Reshaping a nanobody against a plant gag domain protein

The target, a retrotransposon gag domain-containing protein from Buddleja alternifolia (possibly just one domain of it): MQNFEFHFASKRKYAKSITHLFGIRQKDDENLRSFVDHFNDEALDVQGLTNEIKINLMINVLKMGPFANALIRGRPFDMEKLMVVAQKYIYVEEINELKREGRRVQKQLKDKAPETNQS

The starting nanobody, 117 residues long: QVQLQESGGGLVEAGGSLRLSCLGSGLPFGLYTMGWFRQAPGKEREFVASISTDGSITNYADSVKGRFTISRDNAKNTVYLQMSSLKPEDTAVYYCAGRSLRRESVWGQGTQVTVSS

In silico complex, binder last:
Amino acid sequence: MQNFEFHFASKRKYAKSITHLFGIRQKDDENLRSFVDHFNDEALDVQGLTNEIKINLMINVLKMGPFANALIRGRPFDMEKLMVVAQKYIYVEEINELKREGRRVQKQLKDKAPETNQS
Amino acid sequence: QVQLQESGGGLVEAGGSLRLSCLGSGLPFGLYTMGWFRQAPGKEREFVASISTDGSITNYADSVKGRFTISRDNAKNTVYLQMSSLKPEDTAVYYCAGRSLRRESVWGQGTQVTVSS
């Protein structure tokens, strides 16, 4: 999505557009990659949004978790650095889901709960 | 949509090497975080290695670190696992798996690796 398609409506509604970003809250069942892509797409529609404000808004609307905590501890100075951090946590989240899926398949093949099989 | 097919398994002597391949079909492979997992008889499926969508981040289980290398070629929709210094303990069915943006995980059917002493 290119922001050069926006004209007077976007500029006229800067305050409403910022309020709109507060409404783009990460849902409980929304994976991190989907949220980050959505937030960044919507943020392109807001002219004059500084990196500092965009980063603060993202921290505010993220659900609690390792990525939000990392941003609070080591806040990036710009969106490019923020996205490097985001890709790391997205990657970890996706691998952790594969690990959980692997355990569920194992339990379906076994007839009992394997409490002794922690790895 | 996305389907994964592993290949390259077989019988190899301890100390030997094998290269596993995982070919994907369907959506662009470069949008997927990929991993290799393995399952020995009577054991849980365990993580072996993973690689980010562009290949810039990799992780390995401690048991294979320094011996196995994961890589990807997104133009060919392929992920590789180069296995070296193989041990009998590496004997397992090896599975390729991927996580898409908005889709459930996808798993291959597995390829058998048997390391004889």

The site was mostly helical. The target's Lys88, Tyr91, Glu94, Ile95, Glu97, Leu98, Lys99 and Glu101 formed a stretch of mixed nonpolar and charged surface, with Asn31 and Arg33 nearby. Numbering runs sequentially along each chain, without an antibody scheme.

All structures and binding effects here were computed, and none was measured. A script chose the replacements, building each mutant on the best design so far, the incumbent.

1. The first mutant was S52L/S105D. In the binder, Ser52 of CDR2 rested against the target's Tyr91, while Ser105 of CDR3 grazed Glu97, Leu98 and Glu101. It was a far poorer predicted binder, with no reliable docking. Leucine may have crowded the tyrosine, or aspartate may have been repelled by the glutamates.

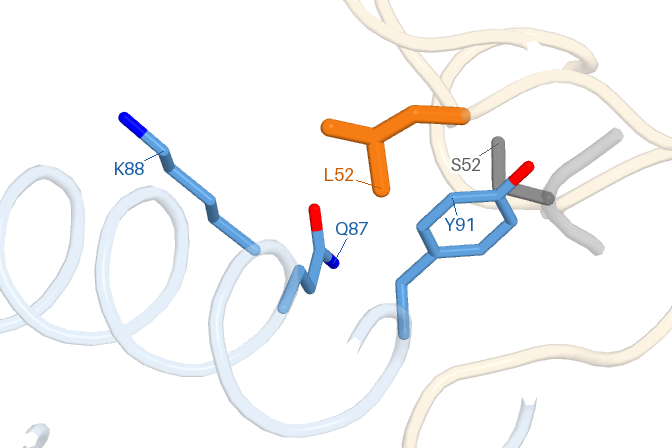
S52L beside Gln87, Lys88 and Tyr91, with the old side chain gray, the new one orange and target residues blue. Here and below, any dashes link polar atoms that lie close in one sampled model; the text goes by what most predictions agree on, which may be fewer bonds.

2. S50N/N59D altered two CDR2 residues that hydrogen-bonded to the target's Tyr91, with Ser50 also lying against that residue and Ile95. The mutant ranked far lower, and its placement was uncertain. A larger side chain at 50 or a new charge at 59 could have upset the bonding around the tyrosine.

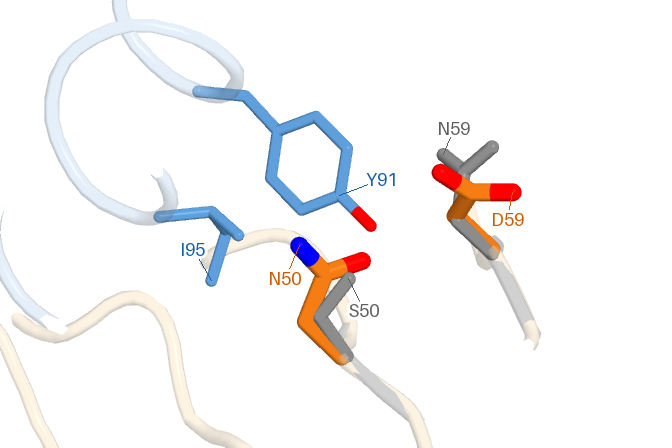
S50N/N59D laid onto the earlier pose, with the target's Tyr91 and Ile95.

3. Next came T33S/R99I. Thr33 in CDR1 touched the target's Tyr91, Glu94 and Ile95 and hydrogen-bonded to Glu94; Arg99 in CDR3 lay along Glu94, Glu97 and Leu98. The prediction was about level, so the incumbent stayed. Ser33 kept the hydrogen bond and Ile99 touched the same residues as arginine, suggesting that neither the threonine methyl nor the positive charge was essential.

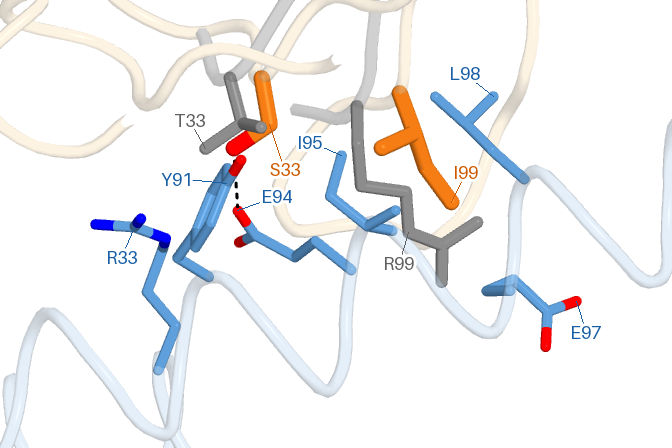
T33S/R99I among target residues including Tyr91, Glu94, Glu97 and Leu98.

4. T33Y, on its own, put an aromatic ring where the binder's threonine had met the target's Tyr91, Glu94 and Ile95. It was predicted to weaken binding greatly, and no dependable complex emerged. The position probably had too little room for a ring, which would also have carried the hydroxyl away from its old place beside Glu94.

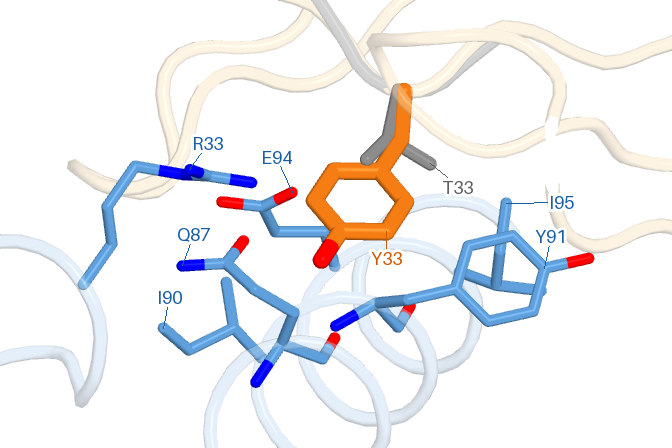
T33Y laid onto the earlier pose, near the target's Tyr91, Glu94 and Ile95.

5. N59R/R99Y replaced the binder's Asn59, with its backbone hydrogen bond to the target's Tyr91, and Arg99, which contacted Glu94, Glu97 and Leu98. The mutant came out far behind in the prediction, lacking a convincing pose. Either the long arginine or the rigid tyrosine might have fitted badly, and the pair could not show which.

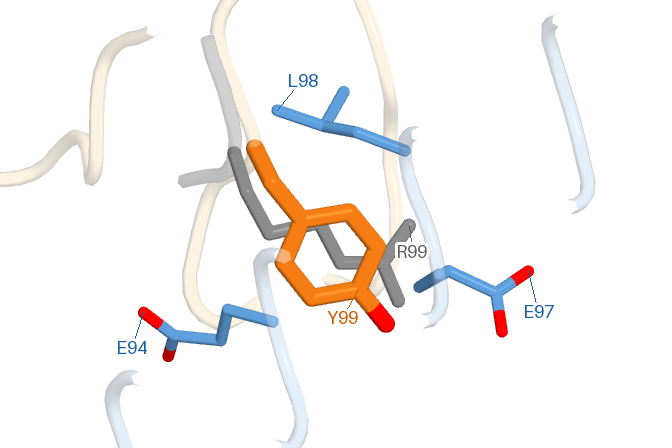
R99Y with the target's Glu94, Glu97 and Leu98.

6. T33S/S100R trimmed the threonine bonded to the target's Glu94 and enlarged CDR3's Ser100, which had no steady partner. It underperformed in silico. Ser33 retained the bond, while the new Arg100 sat against the target's similarly charged Arg33. The binder's Leu101 gained contacts with Asn31 and Glu94, but its Gln39 and Asn59 lost hydrogen bonds to Gln106 and Tyr91. Those losses may have outweighed the gains in this combination.

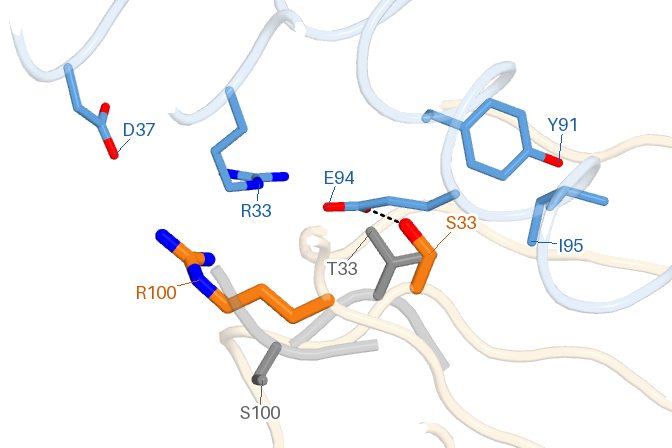
T33S/S100R with target residues including Arg33, Asp37 and Glu94.

7. T58S/S105T swapped hydroxyl residues at the margins: CDR2's Thr58 brushed the target's Tyr91, and Ser105 skimmed Glu97, Leu98 and Glu101. The mutant ranked lower. Thr105 settled against Glu101 and the binder's Arg99 formed a salt bridge with Glu97, but framework residues Trp107 and Glu44 lost contact with Leu98 and Gln106. Uncovering part of the nonpolar Leu98 may have cost more than the salt bridge returned.

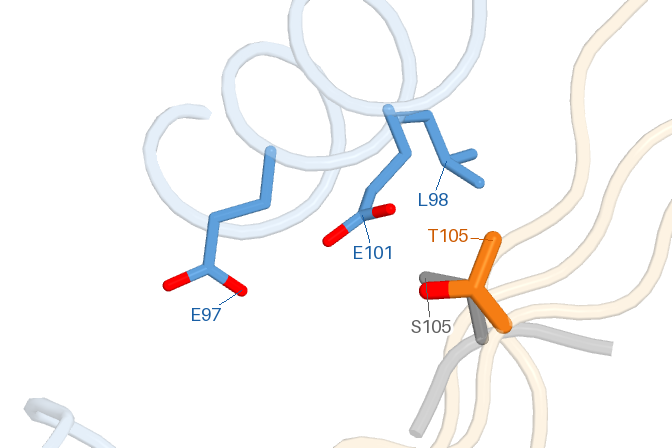
S105T beside the target's Glu97, Leu98 and Glu101.

8. S52H/R99T changed the serine against the target's Tyr91 and the arginine along Glu94, Glu97 and Leu98. The result was a much poorer predicted binder that could not be placed with confidence. Both mutants that enlarged position 52 had now fared badly, hinting at tight space, though each carried a second replacement.

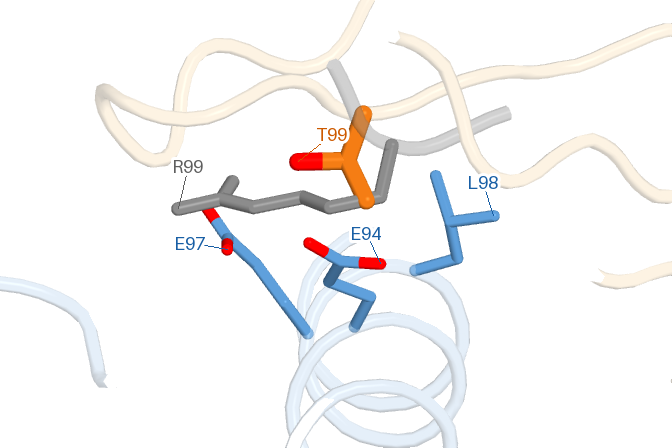
R99T with the target's Glu94, Glu97 and Leu98.

9. In I57R/G98A, the old CDR2 isoleucine lay against the target's Lys88 and Tyr91, and the CDR3 glycine only just reached Leu98. The ranking was essentially unchanged, and neither replacement was kept. Arg57 preserved the contacts and added a hydrogen bond to the backbone of Val84, while Ala98 remained marginal. Arginine's hydrocarbon stem apparently could stand in for isoleucine.

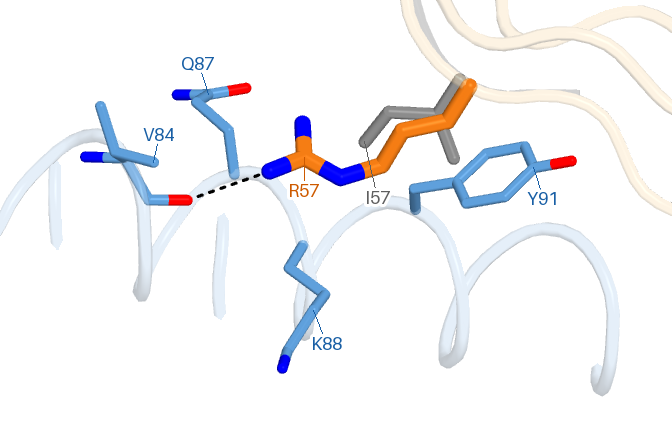
I57R near the target's Val84, Gln87, Lys88 and Tyr91.

10. R99I/S100R moved a positive charge one step along CDR3, from the residue touching the target's Glu94, Glu97 and Leu98 to one without a steady contact. It came out ahead in the prediction and became the incumbent. Ile99 kept those neighbors, and Arg100 just brushed Asn31. The binder's Arg45 and Arg103 gained backbone hydrogen bonds with Gln106 and Glu97, and Ser105 met Glu101, although Gln39 let go of Gln106 and Leu101 of Arg33. Neither replacement had helped alongside T33S, so the benefit may have depended on the two reshaping the loop together.

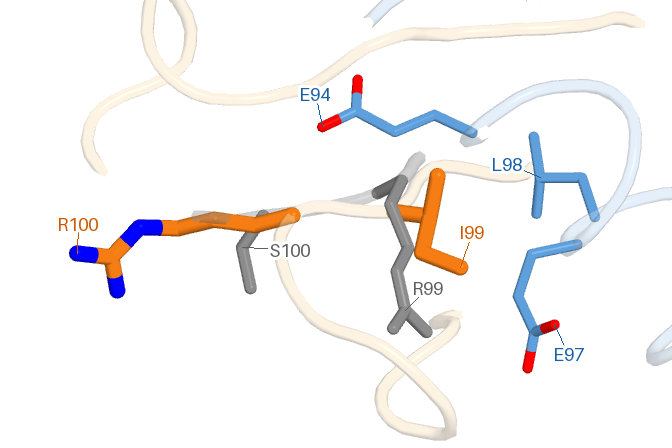
R99I/S100R with the target's Glu94, Glu97 and Leu98.

11. T33N/G35I changed two CDR1 residues, the threonine bonded to the target's Glu94 and a glycine in faint contact with Leu98. It underperformed badly in silico and yielded no trustworthy pose. Asparagine may have mismatched the bond geometry, or isoleucine may have demanded space that glycine had left free.

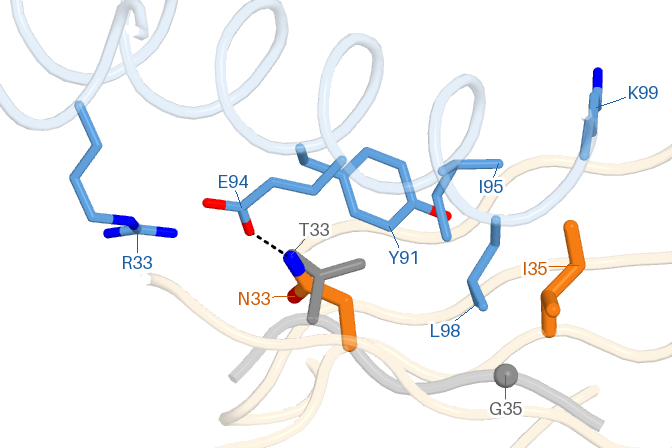
T33N/G35I among target residues including Glu94, Ile95 and Leu98.

12. T33S/I57L made conservative replacements at the threonine touching the target's Tyr91, Glu94 and Ile95 and the isoleucine against Lys88 and Tyr91. The mutant was a better predicted binder, and both were carried forward. Ser33 kept only the Glu94 hydrogen bond, and Leu57 had the same partners as before. A subtly easier fit around Tyr91 was plausible, but the contacts did not explain the gain.

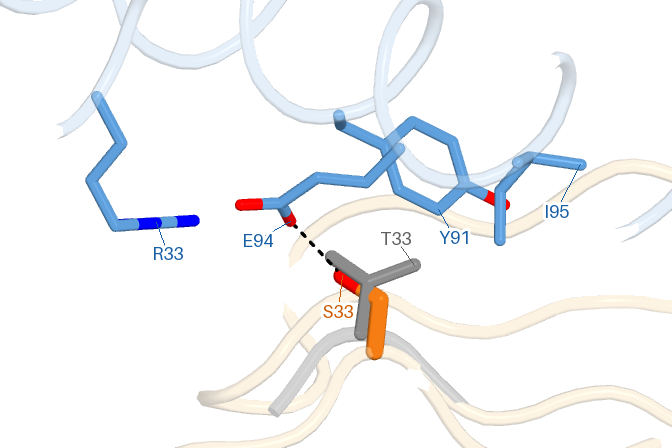
T33S with the target's Arg33, Tyr91, Glu94 and Ile95.

13. S50Y/R100K replaced the serine that bonded to the target's Tyr91 and touched Ile95, plus the arginine now grazing Asn31 and Glu94. It ranked far lower, without a settled binding mode. Lysine preserved the charge at a peripheral spot, so the bulky ring at 50 was the likelier cause.

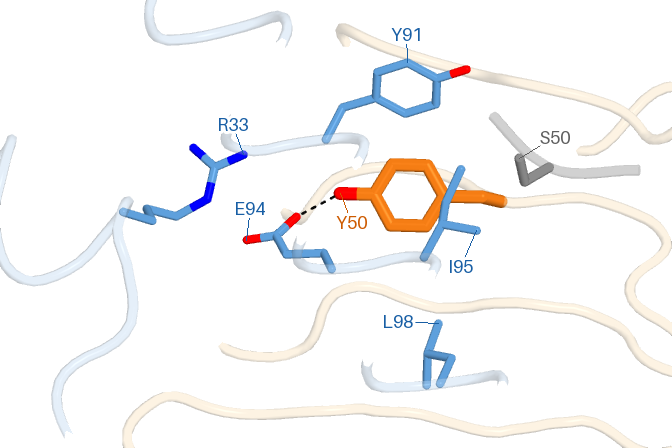
S50Y near target residues including Tyr91, Glu94 and Ile95.

14. T58D/A97V altered the binder's Thr58, at the edge of the target's Tyr91, and CDR3's Ala97, which sat against Leu98. The pair was predicted to weaken binding sharply, leaving the docking in doubt. Valine's branches could have crowded Leu98, though the new charge at 58 could also have contributed.

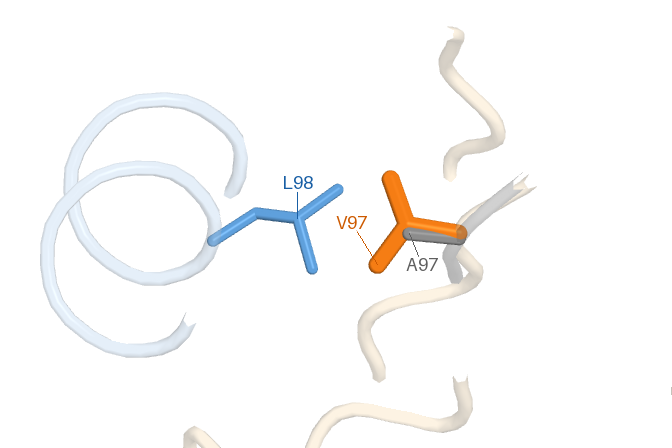
A97V laid onto the earlier pose, beside the target's Leu98.

15. S50F/R103K changed the serine against the target's Tyr91 and Ile95, along with the CDR3 arginine that had a backbone hydrogen bond with Glu97. The mutant fell far behind in the prediction, with no credible complex. Asparagine, tyrosine and phenylalanine at 50 had all accompanied large losses, which suggested a need for serine's small size, although none was tested alone.

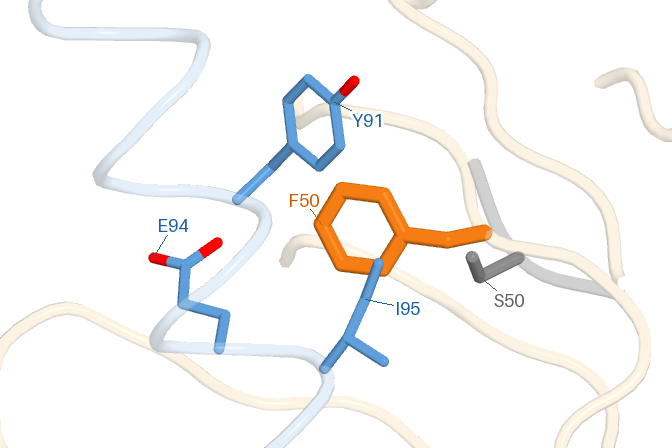
S50F with the target's Tyr91, Glu94 and Ile95.

16. R102P replaced a CDR3 arginine that touched the target's Asp29 and Glu97 and hydrogen-bonded to the Asp29 backbone. It outperformed the incumbent in silico and took its place. The pose shifted, leaving Pro102 in light contact with Asn31 and Ser34. The binder's Asn59 gained a hydrogen bond to Tyr91, and Arg100 moved against the target's Arg33 despite their like charges. The contacts that Arg45, Arg103 and Ser105 had gained in mutant 10 were lost. Proline restricts the backbone, so it may have favored a loop shape that seated the nanobody better.

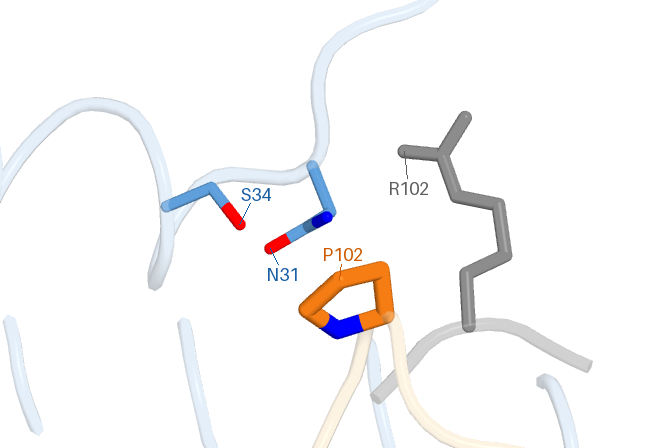
R102P near the target's Asn31 and Ser34, with the old binder laid onto the new pose.

17. S33T/G98P restored threonine where serine bonded to the target's Glu94 and replaced the glycine skirting Leu98. It was a far poorer predicted binder, and its pose was unreliable. Earlier incumbents had accommodated Thr33 and mutant 9 had tolerated Ala98, so proline's constraint at the base of CDR3 was the stronger suspect.

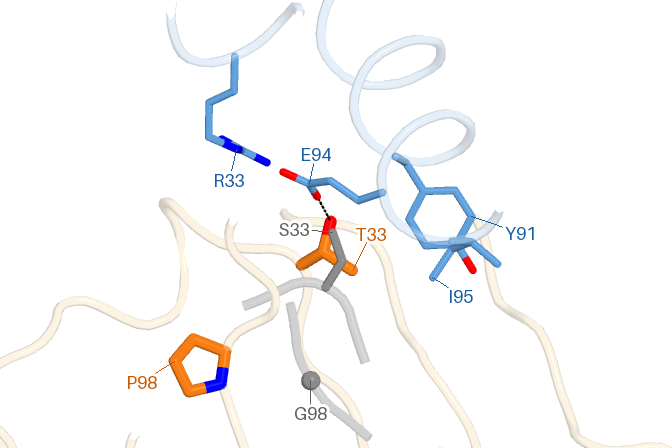
S33T/G98P with the target's Arg33, Tyr91, Glu94 and Ile95.

The best design was mutant 16, carrying T33S/I57L/R99I/S100R/R102P. It ranked far higher than the start and had a confidently predicted interface.

Its sequence: QVQLQESGGGLVEAGGSLRLSCLGSGLPFGLYSMGWFRQAPGKEREFVASISTDGSLTNYADSVKGRFTISRDNAKNTVYLQMSSLKPEDTAVYYCAGIRLPRESVWGQGTQVTVSS

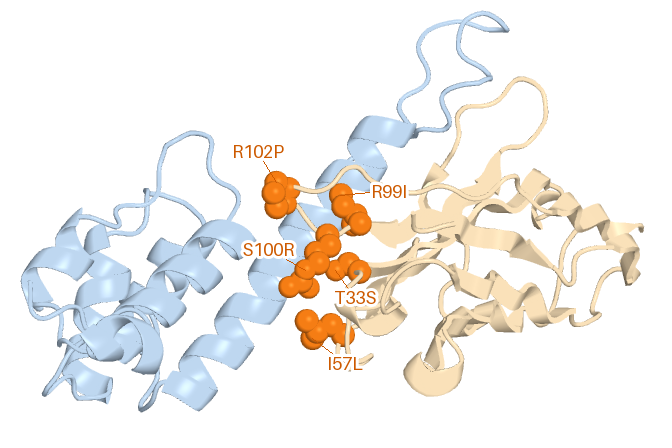
The final complex, with the target pale blue, the binder pale orange and side chains that differ from the start as orange spheres.

The predictions favored a binder that fitted closely along the target's helix. Around Tyr91, that meant small serines at binder positions 50 and 52, a hydrogen-bonding Asn59, and a side chain with a nonpolar stretch at 57, such as leucine, which also met Lys88. The target's Glu94 suited a small hydroxyl residue at 33 and made a backbone hydrogen bond with the binder's Leu101. Ile95, Leu98 and Lys99 were covered by nonpolar groups from the binder's Phe37, Phe47, Ala97, Ile99 and Trp107, while Ser105 and Trp107 hydrogen-bonded to Glu101.

CDR3 offered the most room for predicted improvement, through Ile99 paired with Arg100 and through proline at 102. The models argued most directly against an aromatic ring at 33. With less certainty, because the replacements came in pairs, they also disfavored extra bulk at 35, 50, 52 and 97, proline at 98, and aspartate at 58, 59 or 105.